# Binding beside an acidic patch: a minibinder for a MazG-like protein

One glutamate gives this site much of its character. It sits at the start of a helix on a MazG-like family protein from Bacillota, right after a greasy stretch, so a binder here must satisfy negative charge and oily surface side by side. No binding was measured for any of this: the structures and the outcomes below are all computed predictions.

Target sequence: MEVLLPKSVIDELDKAVCYILTSAKSYVDEPRSYVPMRLLESASIILDILSIYDNKYLWLNEEINRIKLLPLESEAEYLREIDIILTRLIESY

Starting binder, 87 residues: MALSKEKKKKIVKFIKDNPDDVAGMTFDDLLDALADNGIDLSDDEKAALRPIFRKALEAANPRDPRIALSAKFKKAFVDKFIEFLEQ

This is the structural model for those sequences.
Amino acid sequence: MEVLLPKSVIDELDKAVCYILTSAKSYVDEPRSYVPMRLLESASIILDILSIYDNKYLWLNEEINRIKLLPLESEAEYLREIDIILTRLIESY
Amino acid sequence: MALSKEKKKKIVKFIKDNPDDVAGMTFDDLLDALADNGIDLSDDEKAALRPIFRKALEAANPRDPRIALSAKFKKAFVDKFIEFLEQ
Repeated sequence: MEVLLPKSVIDELDKAVCYILTSAKSYVDEPRSYVPMRLLESASIILDILSIYDNKYLWLNEEINRIKLLPLESEAEYLREIDIILTRLIESY
Repeated sequence: MALSKEKKKKIVKFIKDNPDDVAGMTFDDLLDALADNGIDLSDDEKAALRPIFRKALEAANPRDPRIALSAKFKKAFVDKFIEFLEQ
């Protein structure tokens, strides 16, 4: 018997794809600072799904949501915070 | 410290006079634009303004992909930023 994804997970993945595609189009008409915000939101949508199945993603999702608006506030603060998050993520392997 | 009501009125007037410009600004861009237009904020005033700006971003930030269009987000942000400044 094949393992199928629940419909609720498929629906959430569909929303993630739509958000990413919408963001990819909007990039042309948005300030450059919106790009990292949209990428972080996309990551958070996917991390919400992953966190249903594995608690190891909870910290990452919390950190992404904490900083996702920083690109629209301060580029310097954003770059510092994302570097800290990425360092922690890489070290977790 | 708190932003004075007089400073908030000046900021709101700037936003209402330049809504399309403000809609695309980061907070750092906004601070530069305000200074260029004679609205100089102290470090304490900047610190008081920033959470209002962030709250407006949060209120305007839709996760629904069907309404996360740039124009809708920008308009919602400006409307919320004015609303929260006037509170």

## The starting interface

That glutamate is the target's E73. In the starting model, the binder's R50 and R54 form salt bridges with it, and F27 lies against it while pairing backbone to backbone with the target's L72. The binder's D28 makes a similar backbone pairing with E73, and L57 covers the target's L69 and L72. Farther along, the binder's R63 forms salt bridges with the target's E41 and D48. A loop then leads to the last helix, where F73 meets the target's Y34 and L72.

Each design below was compared with the parent, meaning the best design so far.

## The connecting loop and the last helix

The first design combined N61D + A68E. In the parent, N61 had no steady partner, while A68 rested against the target's Y19. The pair is predicted to be damaging, and the parent stayed. Neither new side chain settled into a dependable position, so contacts cannot explain the result. One possibility is that a large, charged glutamate suits the spot beside Y19 less well than a small alanine.

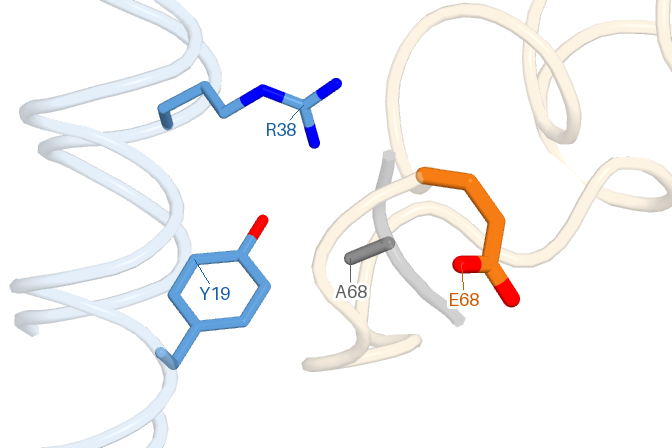
A68E beside the target's Y19 and R38, with the old side chain gray, the new one orange and the target blue. Throughout, dashed lines are the polar contacts of just the one model drawn; the description keeps to bonds found in a majority of the models.

Next came E58F + F73Y. E58 had lain along the target's L69, and F73 against Y34 and L72. This design is predicted to be tolerated, ranking level with the parent, which was kept. F58 only grazed L69, while Y73 met the target's P31 and Y34 but left L72. Elsewhere, D28 gained a hydrogen bond to S74 and N61 one to R38, while A23 lost its backbone hydrogen bond to Y34. Tyrosine keeps phenylalanine's ring, which may be why so little changed at 73.

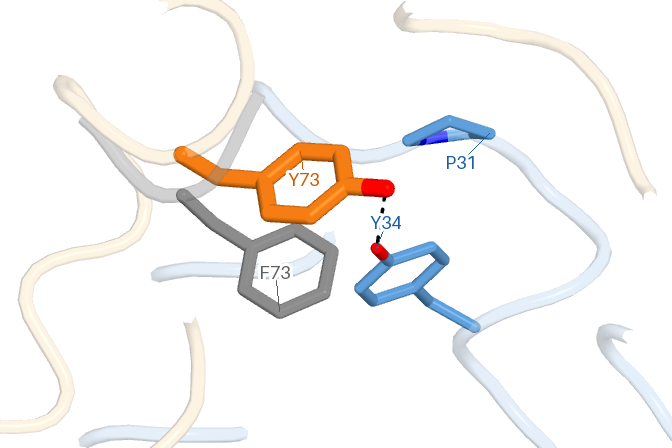
F73Y near the target's P31 and Y34.

L69S was tried alone. The binder's L69 had made only slight contact with the target's T22. Predicted affinity is higher, and S69 was carried forward in the new parent. The serine lightly touched T22, S26 and R38. A small polar side chain probably suits these polar neighbors better than an oily leucine.

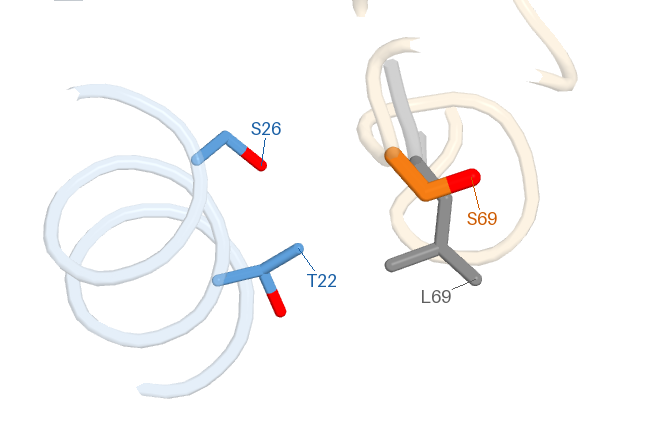
L69S near the target's T22 and S26.

The following design joined A68G + F73L. A68 had touched the target's Y19 and T22 and made a backbone hydrogen bond to R38; F73 had covered Y34, M37 and L72. The pair ranks better in the predictions and became the parent. Yet G68 merely brushed S26, and L73 made light contact with E30 and R38. There were gains elsewhere, including a backbone hydrogen bond from P65 to T22, but the contacts do not clearly explain the improvement, and the two edits cannot be separated.

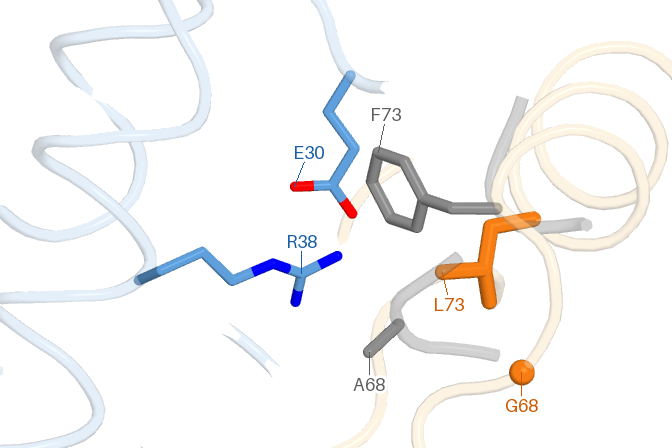
A68G and F73L near the target's E30 and R38.

I67P changed a loop residue that had rested on the target's Y19 and R38. The prediction moved hardly at all, so the parent kept its isoleucine. P67 now met T22 instead. Proline stiffens a loop, which may have offset the lost contacts.

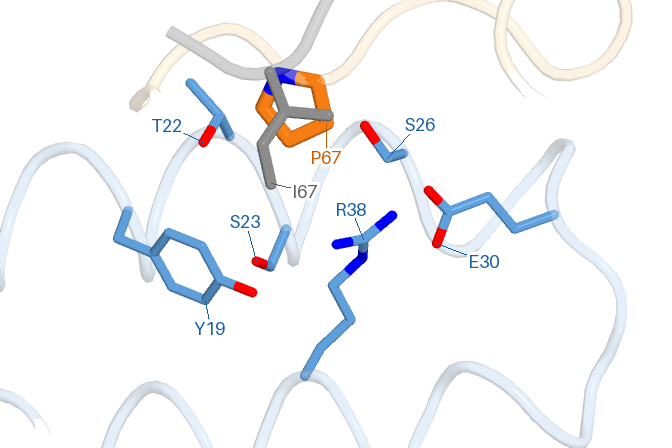
I67P among the target's Y19, T22, S23, S26, E30 and R38.

I67P returned, this time as I67P + K74R. K74's side chain had made a hydrogen bond to the backbone of the target's D29 and lain against P31. Together the edits are predicted to be advantageous, and both were carried forward. P67 only grazed T22, while R74 kept both of K74's contacts. Since I67P alone had made no real difference, the gain points to K74R or to the combination, though the contacts do not show why.

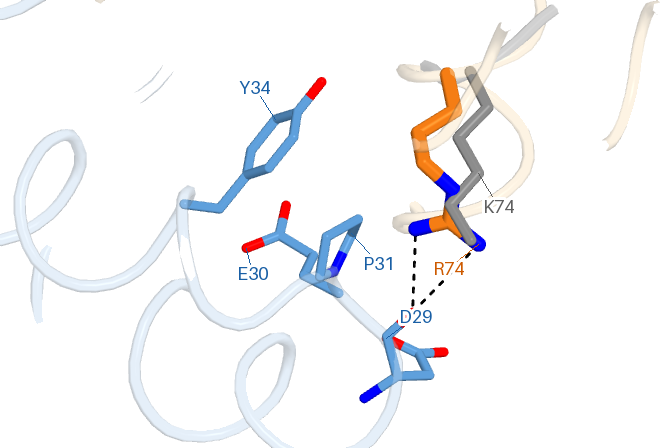
K74R near the target's D29, E30, P31 and Y34.

## The edge along L72 and E73

F27K replaced the aromatic residue that pairs with the target's L72 and lies against E73. Predicted affinity is lower, and the parent stayed. K27 kept those contacts and added a backbone pairing with E73, but R50 no longer lay against E73, and E58 and N61 lost their contacts with L69 and M37. A positive charge near E73 sounds attractive; the likely cost is the lost aromatic ring.

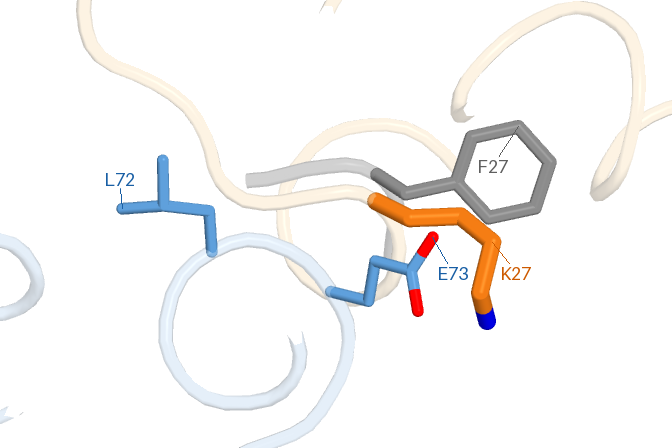
F27K beside the target's L72 and E73.

T26I altered the neighboring loop residue, which had touched the target's L72. It is predicted to be tolerated, with no real change in rank, and was not carried forward. I26 reached both L72 and E73. The added oily surface suits L72, but probably gains little from the charged E73.

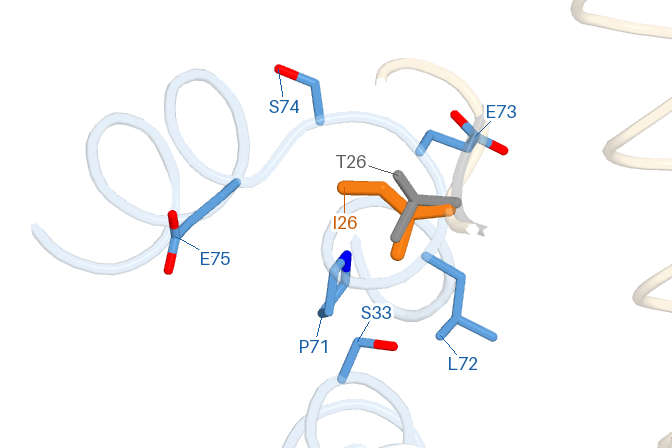
T26I among the target's S33, P71, L72, E73, S74 and E75.

Four edits then came together: F27L + E58K + N61G + P67I. Besides the contacts of F27 and E58 already described, N61 had touched the target's M37 and hydrogen-bonded to R38, and P67 had grazed T22. This design ranks far worse by prediction, leaving the parent in place. L27 and K58 kept their predecessors' contacts, but G61 and I67 had no steady ones, and R63 lost its salt bridge with E41. Glycine has no side chain with which to replace asparagine's contacts, a likely part of the loss, though the edits cannot be ranked.

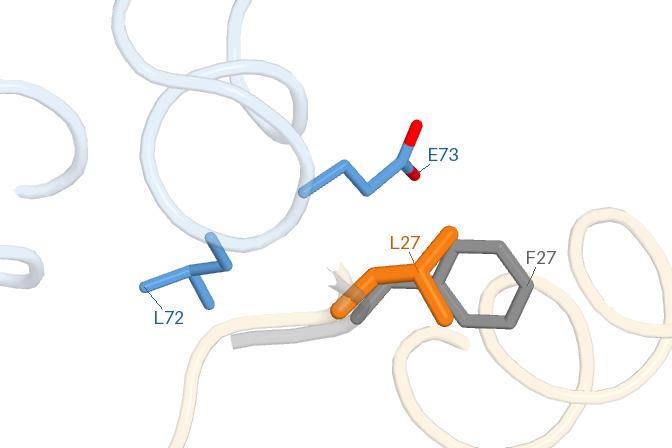
F27L beside the target's L72 and E73.

## The last helix and the helix 4 face

L73Y + R74K revisited the last helix. L73 had grazed the target's R38, and R74 had held the backbone of D29 while lying against P31. The pair is predicted to be damaging and was not kept. Y73 made light contact with E30 and R38; K74 kept P31 but lost the hydrogen bond to D29. That loss is a plausible cause, although Y73 may share the blame.

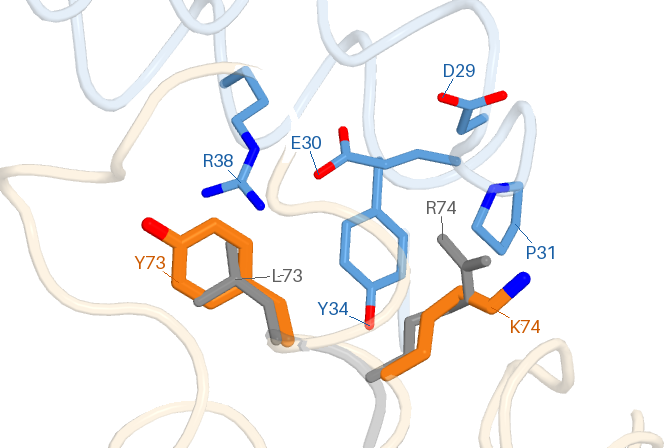
L73Y and R74K near the target's D29, E30, P31, Y34 and R38.

F27R + L57F changed two residues bordering the target's L72. Predicted affinity is much lower, and the parent remained. On paper the contacts grew: R27 added a salt bridge with E73, and F57 spread across Y34, M37, L69 and L72. Contacts therefore do not explain the drop. Loss of the ring at 27 may contribute, but the two edits were not separated.

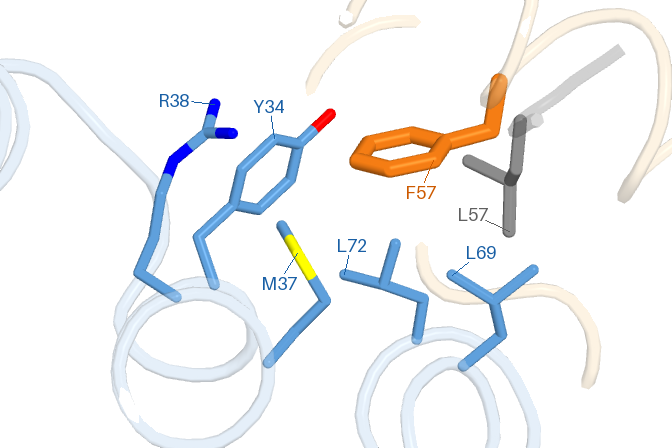
L57F among the target's Y34, M37, R38, L69 and L72.

## The loop from N61 to P67

N61R + P62W put two large side chains into the loop. N61 had touched the target's M37 and hydrogen-bonded to R38, while P62 had grazed Y19. The design ranks worse in the predictions, so neither edit was carried forward. W62 met Y34 and M37, and its backbone hydrogen-bonded to Y19 and R38, but R61 found no steady partner. Like charges on R61 and the target's R38 may be one reason.

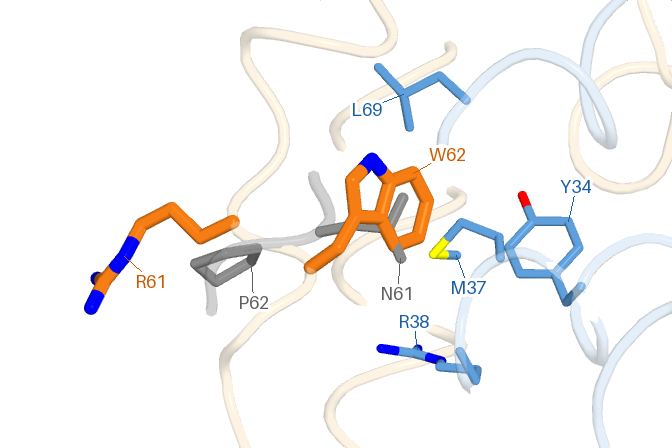
N61R and P62W near the target's Y34, M37, R38 and L69.

A23L + T26I + P51A + R66P spread four edits across the binder. A23 had grazed the target's Y34, T26 had touched L72, P51 had no steady partner, and R66 had brushed T22. The set is predicted to be advantageous, and all four edits entered the new parent. L23 lightly touched P31, I26 reached L72 and E73, and A51 still touched nothing steadily. P66 met Y19 and T22, while P67 gained contacts with Y19 and R38. Nonpolar proline against the ring of Y19 is a reasonable explanation, but the credit belongs to the set; T26I alone had changed little.

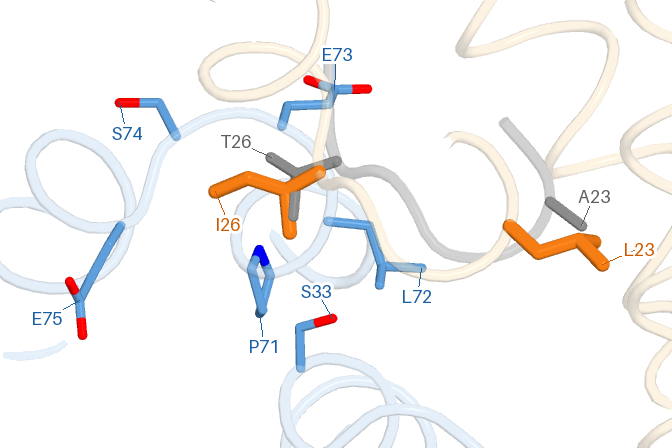
A23L and T26I, with the target's S33, P71, L72, E73, S74 and E75.

R63M tested the loop's arginine, which formed salt bridges with the target's E41 and D48, hydrogen-bonded to S44 and touched I45, despite the like charge of nearby K68. The edit is predicted to be severely damaging, and the parent stayed. M63 touched M37, E41 and K68, while P67 lost Y19 and R38. Methionine carries no charge to answer E41 and D48, the likeliest cause.

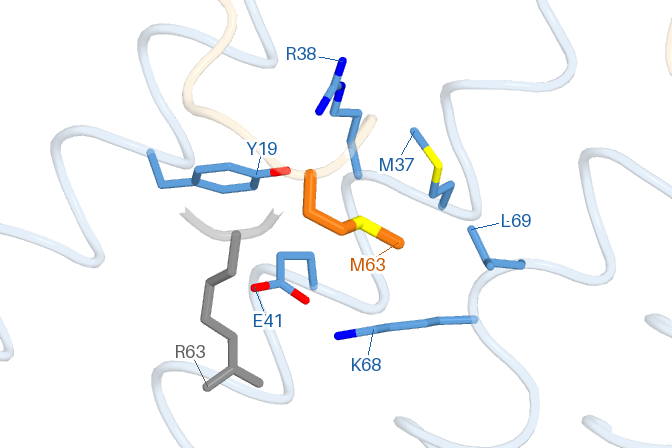
R63M among the target's Y19, M37, R38, E41, K68 and L69.

P62Q changed a proline that only grazed the target's Y19. Even so, predicted affinity is far lower, and the edit was dropped. Q62 grazed Y19 just as before, but N61 swapped its hydrogen bond with R38 for one with E41 and lost M37. Proline probably helps hold the loop in shape, a role that its own contacts would not reveal.

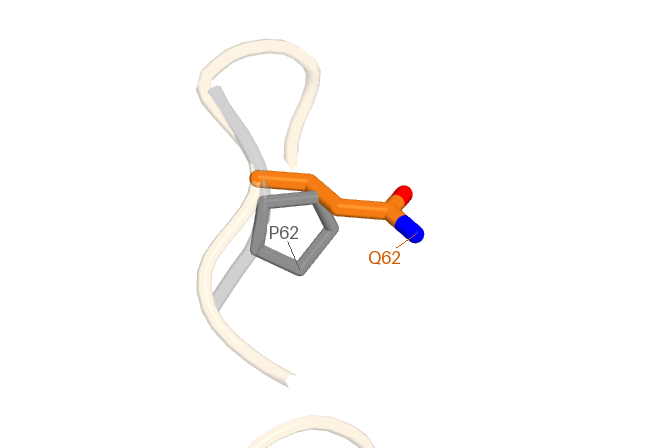
P62Q, with no target residue close enough to be drawn.

## Across helices 2 to 5

D28S + L57I + E58Q + L73F touched three helices. D28 had paired with the backbone of the target's E73 and hydrogen-bonded to S74; L57 had covered L69 and L72, E58 had lain along L69, and L73 had grazed R38. The design ranks far worse by prediction, and the parent stayed. I57 and Q58 kept their contacts, and F73 met Y34, but S28 retained only the backbone pairing. Losing the D28 contacts with S74 may matter, though four edits share the result.

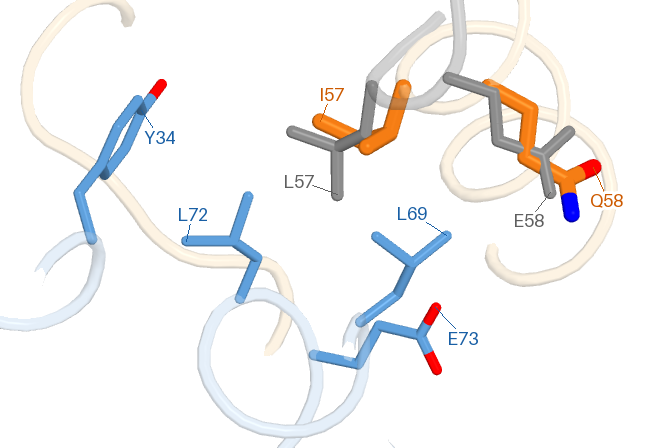
L57I and E58Q near the target's Y34, L69, L72 and E73.

L23W + R74N paired an edit to L23, which had grazed the target's P31, with one to R74, which in this parent had no steady contact. The prediction was essentially unchanged, and neither edit was adopted. W23 covered E30, P31 and Y34, and N74 grazed D29. Tryptophan's larger surface accounts for the added contact, but evidently not for any predicted benefit.

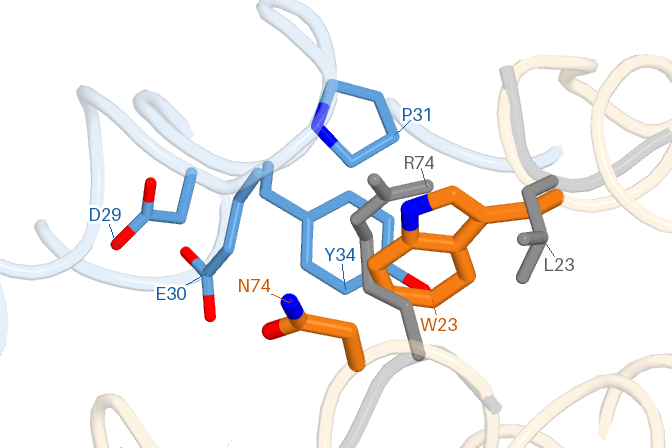
L23W and R74N near the target's D29, E30, P31 and Y34.

The overall best is therefore the design that took on A23L + T26I + P51A + R66P, on top of L69S, A68G, F73L, I67P and K74R. It is predicted to rank far better than the start.

Final binder: MALSKEKKKKIVKFIKDNPDDVLGMIFDDLLDALADNGIDLSDDEKAALRAIFRKALEAANPRDPPPGSSAKLRKAFVDKFIEFLEQ

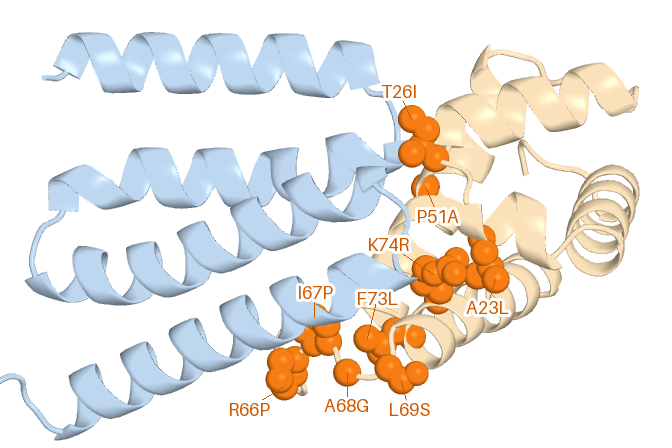
The whole final complex, with the target pale blue, the binder pale orange and the side chains that differ from the start shown as orange spheres.

## What this target wants from a binder

The predictions favor positive charge where the target is acidic. R63, facing E41 and D48, has the clearest support, since changing it alone was very costly. R50 and R54 play the same part at E73, but were never varied.

Beside L72 and E73, they favor an aromatic residue at 27: lysine alone did worse, and leucine and arginine appeared only in losing combinations. Aspartate at 28 and leucine at 57 look worth keeping, with less certainty, because their replacements were never tested alone. Position 26 accepts either threonine or isoleucine.

In the loop, P62 deserves protection despite its slight contact. N61, which reaches M37 and R38, also seems worth keeping, although every change there came with others. Prolines at 66 and 67, glycine at 68 and serine at 69 all belong to the best design, but only the serine showed a gain on its own. On the last helix, leucine at 73 is favored over the aromatics tried against it, again only in combinations, while 74 is less settled: arginine arrived with a gain, yet asparagine was tolerated alongside L23W.

What to avoid is trading away the charge at 63, the ring at 27 or the proline at 62. Nor should new contacts be taken as proof of progress: several designs here gained them and were still predicted to bind less well.